A protein surface that mixes exposed aromatic rings with charged side chains poses a double problem: a binder has to cover the nonpolar patches while giving each charge it buries a partner in place of water. Here that surface belongs to a Rieske domain-containing protein from Myxococcota, and the binder is an antibody Fv. All structures and outcomes below are computed predictions, not measurements.

Target: MAPKKEVGRVSVAEVKEKGLVRLTHPPFDVLVAWSDGEVFAIEDACNHAGASLAEGWLEDDCVVCPMHAYVFELRTGKLQRPKGLCGDQRTYEAEIEGDEVVVYDTFSLVVG

Starting Fv: VH: QITLKESGPTLVKPTQTLTLTCTFSGFSEPISRLGASWIRQPPGKALEWLASIARRNKKFYNPSLKSRLTVTKDTSKNQVVLTMTNMDPVDTATYYCARLYFTWFSYWGQGTLVTVSS VL: DIQMTQSPSSLSTSVGDRVTITCRASQDIYSFVAWYQQKPGKAPKLLIYDADTLQSGVASRFSGSGSGTDFTFTISSLQPEDVATYFCQQAVRLPFTFGQGTKLEIK

Backbone model:
């Protein structure tokens, strides 16, 4: 079995409590989000101006960027507002493993 | 039926602390999952945003008033509470609570006039 | 802070007329403008968000347009019940800020 590349992990309790948690990972940090019993992981830096999405807020399964209110869908990373002004956020696989949310790089050559 | 209702004192003396409560009714979700804001309107003047509280108690304040404001949720009562310290006659206004949806105010309460005078 | 400047400050016109109100932002706010109607003695009511999207239950005679810094709110055919003050709001940066309003009256 080819190994998945783990990016990082955070406790389930922390993500549930905060809703949005930033995982430091060189070269790019990852946002881990909790919404409606699901976990999501997307690139933390907003594609418009680089603000941390973990400092924003949740609304419907989206995150609102704190700098210019850009809205990204958590499941797909797709920009919802405003349309066409920047790229979609990169997504990662997030799985609950015991008491932790474990984030895997799904862009790598290892596909599970 | 969705409603928001502000409650609290209508007359406050200078230097006192104002506490206002907003009760959310008719939403399909509890206040813990909703965004809420406080906005005021002095007589004859423009609306002024005061504070917001989003999901997971994420709080935002108007920088010009931040030292005087506290916003909280009381989830057991489905309420949002605003506290504003050191009231002054210039703070006389109608105070509204509103549902914050993304970055706009989709539902508003009727408002409550708070008069600050000796 | 982003300043929102509305014009005109007041407008008196006839039933059936087309009404146009403009709002200019001091900085680029993309499409993040909302428009509110406030009737005398009542709370504001959201009419339009994201510059051009009608809120549910709002009459189709209301519309909005614009992007960047210049935004327009239109009533295609003024009705008697539209007597109100209309406000724009920028919805992009804290603090959220509102225009001073346009008072609309019927001749």
């Amino acid at each position: 079995m080819a190994p998945k590349k783990e990016v990082g992990r955070v406790s389930v309790a922390e993500v549930k409590e905060k809703g949005l948690v930033r995982l430091t990972h060189p070269p790019f940090d990852v946002l881990v989000a909790w919404s409606d019993g699901e976990v999501f992981a997307i690139e933390d830096a907003c594609n418009h101006a680089g603000a941390s999405l973990a400092e924003g807020w949740l609304e419907d399964d989206c995150v609102v960027c704190p700098m210019h209110a850009y809205v990204f869908e958590l499941r797909t990373g797709k920009l919802q507002r405003p349309k066409g002004l920047c790229g979609d956020q990169r997504t990662y696989e997030a799985e609950i493993e015991g008491d932790e949310v474990v984030v895997y790089d799904t862009f790598s050559l290892v596909v599970g | 039926q969705i409603t928001l209702k502000e409650s609290g004192p209508t007359l406050v003396k200078p230097t006192q602390t104002l506490t206002l409560t907003c009760t959310f009714s008719g939403f399909s979700e509890p206040i813990s999952r909703l965004g809420a804001s406080w906005i005021r309107q002095p007589p004859g003047k423009a609306l002024e945003w005061l504070a917001s509280i989003a999901r997971r108690n994420k709080k935002f304040y108007n920088p010009s008033l931040k030292s005087r404001l506290t916003v909280t949720k009381d989830t057991s009562k489905n309420q949002v509470v605003l506290t504003m310290t050191n009231m002054d006659p210039v703070d006389t206004a109608t105070y509204y609570c509103a549902r914050l949806y993304f970055t706009w105010f989709s539902y508003w309460g009727q408002g409550t006039l708070v008069t600050v005078s000796s | 802070d982003i300043q929102m400047t509305q014009s005109p400050s007041s407008l008196s016109t006839s039933v059936g007329d087309r009404v146009t109100i403009t709002c200019r932002a001091s900085q680029d706010i993309y499409s993040f403008v909302a428009w509110y109607q406030q009737k005398p003695g009542k709370a504001p009511k959201l009419l339009i968000y994201d510059a051009d999207t009608l809120q549910s239950g709002v009459a189709s005679r209301f519309s909005g347009s614009g992007s960047g810094t210049d935004f327009t709110f239109t009533i295609s055919s003024l009705q008697p019940e539209d007597v109100a003050t209309y406000f724009c709001q920028q919805a992009v940066r804290l603090p959220f800020t509102f225009g001073q309003g346009t008072k609309l009256e019927i001749k």

Numbering is sequential along each chain. Binder residues are marked VH or VL, and all others belong to the target. Each step makes one substitution in the template, the best design so far, and is compared with it.

The first step is VH F102Y, in CDR-H3. The phenylalanine rests against E59, V64 and V71, while its backbone hydrogen-bonds to W57 and E59. The variant ranks worse. It cannot be placed reliably on the target, but the added hydroxyl is plausibly costly to bury beside the valines.

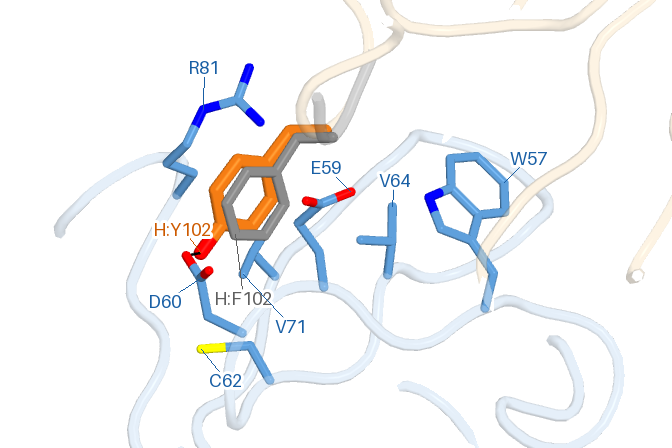
VH F102Y near W57, E59, V64 and V71, with the old side chain gray, the new one orange and target residues blue. The close-ups each come from a single predicted structure, whose polar contacts are dashed; the text counts only contacts that most of the models share.

Next door, VH T103E replaces a threonine that lies against W57 and hydrogen-bonds to R81. Predicted binding is reduced, and no dependable pose emerges. Glutamate could in principle pair with R81, but it may be too long for the space beside W57.

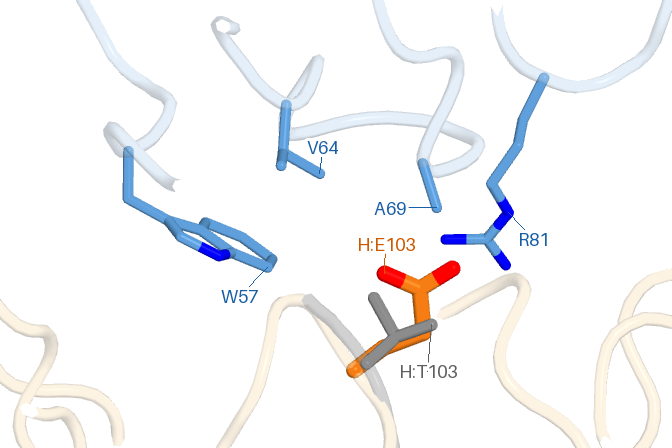
VH T103E, overlaid on the template's pose, near W57 and R81.

In CDR-L1, VL F32Y adds a hydroxyl to a ring that contacts A69, Y70, R81 and P82. This design ranks lower. Its contacts are uncertain, though the site may lack room or a partner for the hydroxyl.

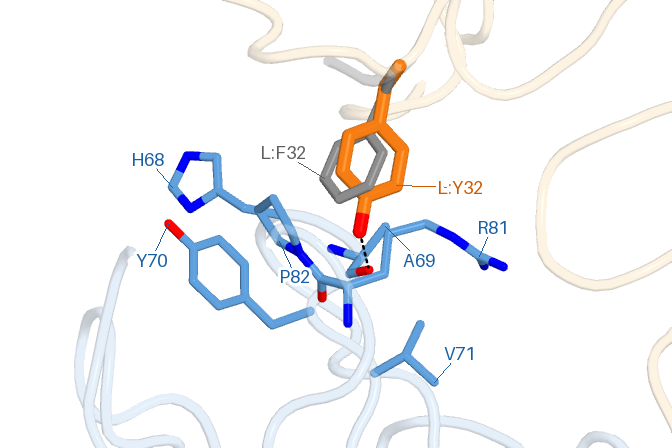
VL F32Y among A69, Y70, R81 and P82.

VH F60W enlarges the CDR-H2 ring that leans on W57. The substitution is expected to reduce affinity. With no trustworthy pose, a poor fit of the larger indole against W57 is only a guess.

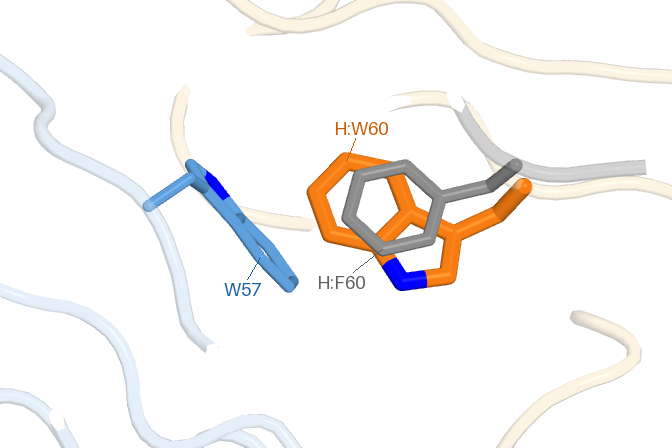
VH F60W beside W57.

VL V92I adds a carbon to a CDR-L3 side chain that touches H68. Predicted binding is essentially unchanged, so the template keeps valine. Isoleucine still meets H68 and gains a backbone-to-backbone hydrogen bond with A69, while VL Y30 loses its packing against H68. The gain and loss may cancel.

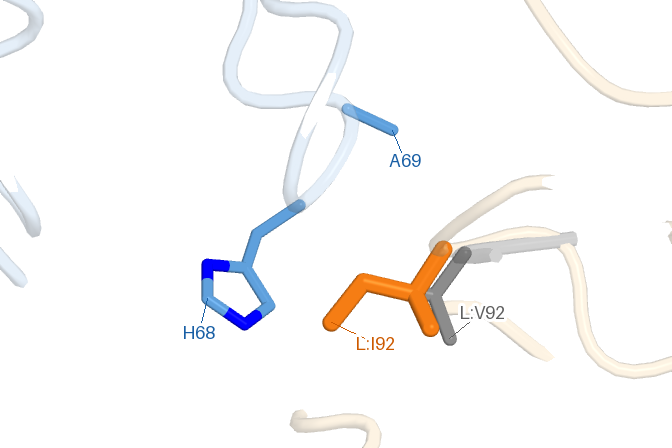
VL V92I with H68 and A69.

VH L100R puts a positive charge in CDR-H3, where leucine only grazes E59. The result ranks worse and has no well-defined binding mode. A nearby acid does not guarantee a salt bridge, and arginine may simply not fit where leucine does.

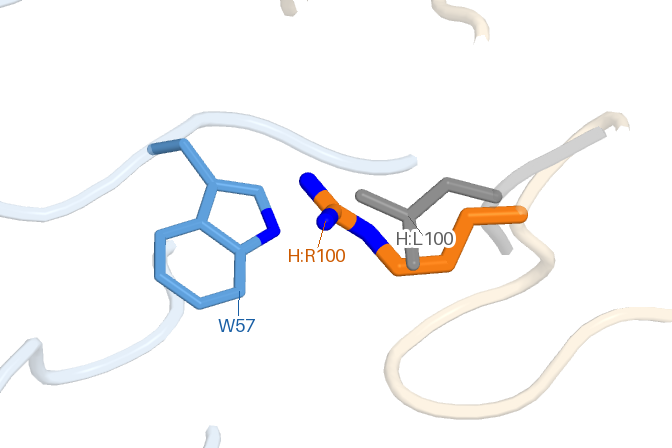
VH L100R, overlaid on the template's pose, near W57.

VH F102D exchanges the ring lying on E59, V64 and V71 for a short acid. Predicted binding is reduced. The new arrangement is unclear, but aspartate probably gives up nonpolar contact and repels E59. Together with the tyrosine variant, this suggests a preference for a purely hydrophobic side chain.

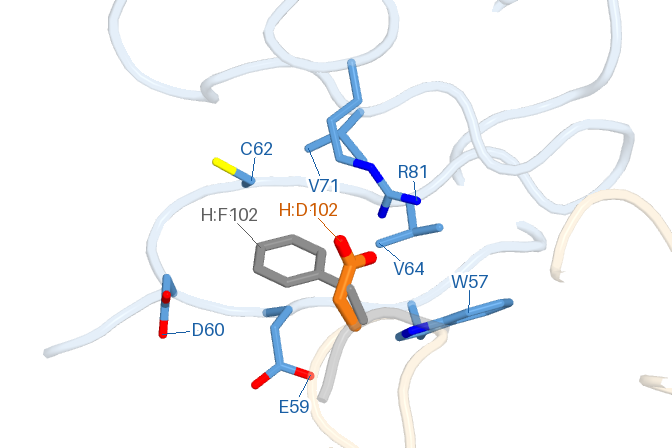
VH F102D near W57, E59, V64 and V71.

With VH F60Y, the ring against W57 acquires a hydroxyl. It ranks lower than the template, and its placement is too uncertain to show why. Both tyrosine and tryptophan add bulk and a polar group, either of which may be unwelcome here.

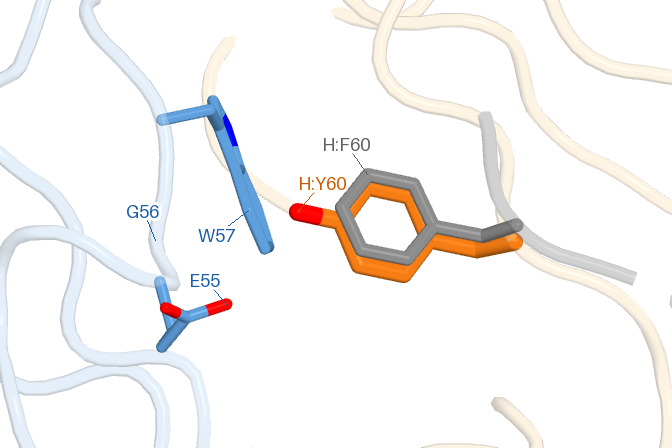
VH F60Y beside E55, G56 and W57.

VL F32D places a carboxylate where phenylalanine meets A69, Y70, R81 and P82. Affinity is expected to fall. No reliable pose results, but any attraction to R81 seems not to repay the loss of the ring's flat, nonpolar surface.

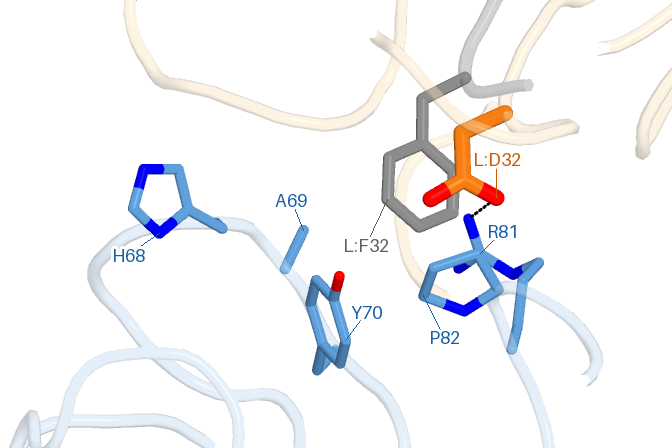
VL F32D among A69, Y70, R81 and P82.

In CDR-L2, VL D50E lengthens an acid that sits against R81 and forms a salt bridge with it. The variant ranks worse, with its geometry unresolved. Since the charge is the same, the likely issue is reach: an extra methylene may push the carboxylate out of position.

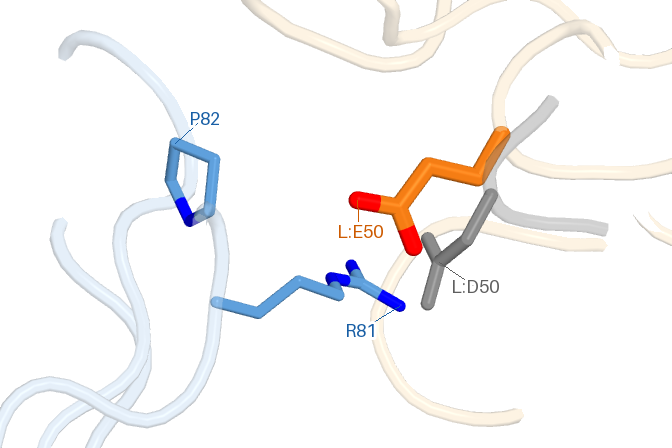
VL D50E next to R81 and P82.

VH G35S adds a small polar side chain in CDR-H1, where glycine has no consistent contact with the target. Predicted binding is improved, and this variant becomes the template. Serine brushes E59, while the salt bridge from VH R99 to E59 disappears. These contacts do not readily explain the gain; serine may steady the local backbone or offer E59 a different polar partner.

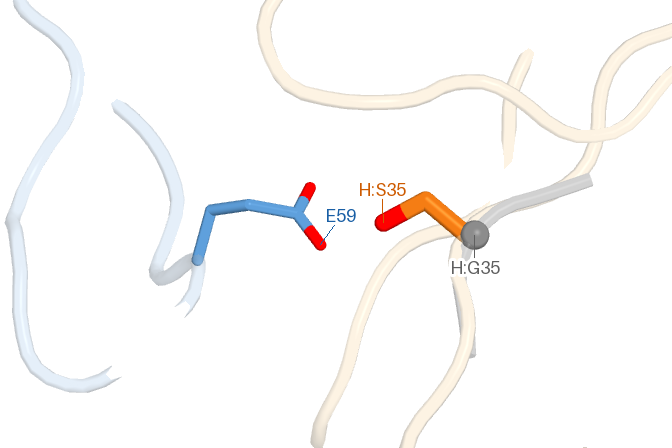
VH G35S near E59.

VL Y30N shortens a CDR-L1 residue that, in the current template, hydrogen-bonds to H48 and lies against H48 and H68. The design ranks higher, and the substitution is carried forward. Asparagine makes only glancing contact with Y70, P82 and L85, so the contacts leave the reason open. Perhaps accommodating tyrosine near the histidines costs more than it returns.

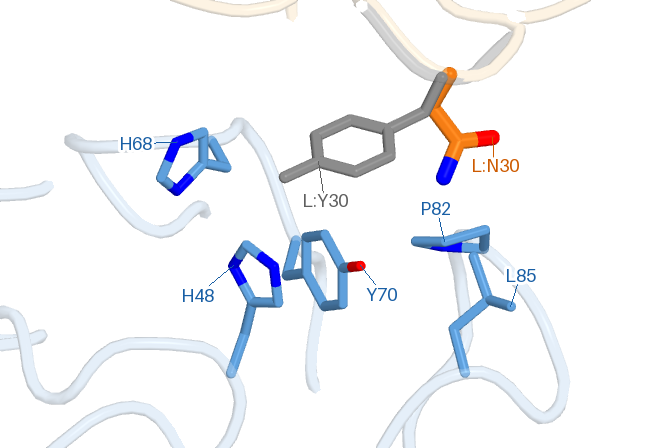
VL Y30N with H48, H68, Y70, P82 and L85.

VH R56Y replaces a CDR-H2 arginine that hydrogen-bonds to the K16 backbone and runs along K18 and G19. The substitution is expected to enhance affinity and joins the template. Tyrosine keeps the K18 and G19 contacts, adds packing with W34 and L58, and hydrogen-bonds to the D36 backbone. Neighboring VH R55 gains a hydrogen bond to the target's S35, a salt bridge with D36 and contact with L58. The ring probably suits this partly hydrophobic patch, and removing a positive charge beside K18 may also help.

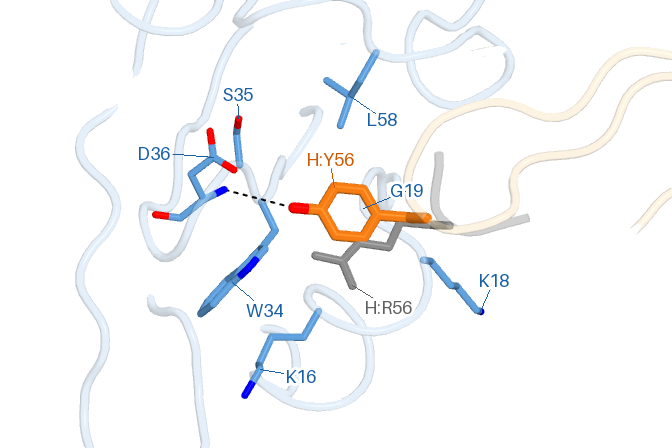
VH R56Y among K16, K18, G19, W34, D36 and L58.

VH L100Y introduces a ring where leucine now lightly touches W57 and E59. The variant ranks far worse, so leucine stays. Tyrosine does pack against W57; elsewhere, VH Y56 gains a hydrogen bond to the W34 backbone, VH F102 meets C62 and VL F32 meets Y70. However, VH R55 loses its salt bridge with D36, VH Y56 its packing on W34, and VH K58 its hydrogen bond to the G56 backbone. A larger residue here, whether tyrosine or arginine, may disturb the fit of the surrounding loops.

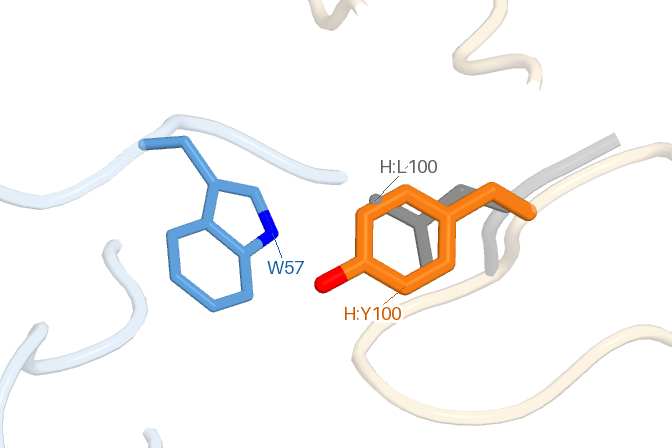
VH L100Y beside W57.

VH R33K changes the CDR-H1 residue that forms a salt bridge with D36. The ranking is about the same, and the template retains arginine. Lysine makes the same bridge, which suggests that either positive group can serve.

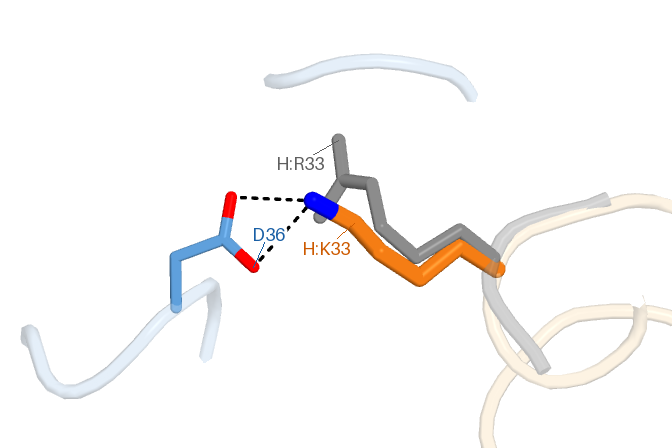
VH R33K with D36.

The best design overall carries VH G35S, VH R56Y and VL Y30N. It ranks far better than the starting Fv, and its interface is predicted with moderate confidence.

Final Fv: VH: QITLKESGPTLVKPTQTLTLTCTFSGFSEPISRLSASWIRQPPGKALEWLASIARYNKKFYNPSLKSRLTVTKDTSKNQVVLTMTNMDPVDTATYYCARLYFTWFSYWGQGTLVTVSS VL: DIQMTQSPSSLSTSVGDRVTITCRASQDINSFVAWYQQKPGKAPKLLIYDADTLQSGVASRFSGSGSGTDFTFTISSLQPEDVATYFCQQAVRLPFTFGQGTKLEIK

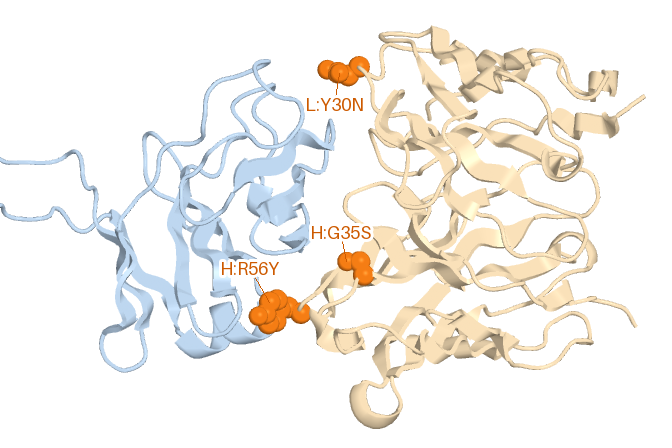
The final complex, with the target pale blue, the binder pale orange and side chains that differ from the start as orange spheres.

For this target, the predictions favor plain phenylalanine rings at VH 102 over V64 and V71, at VH 60 against W57, and at VL 32 against R81 and P82. R81 is best served by short polar partners, VH T103 and VL D50. Toward W34 and L58, the preference is for tyrosine at VH 56, with D36 paired by VH R55 and by arginine or lysine at VH 33. Small polar residues are favored at VL 30 and at VH 35, where serine hydrogen-bonds to E59 in the final model, and valine or isoleucine suits VL 92 beside H68.

The predictions argue against adding hydroxyls to those phenylalanines, enlarging VH F60, trading VH F102 or VL F32 for an acid, reaching for R81 with glutamate, or replacing VH L100 with a bulkier side chain. A new contact is best judged alongside what it displaces elsewhere in the interface.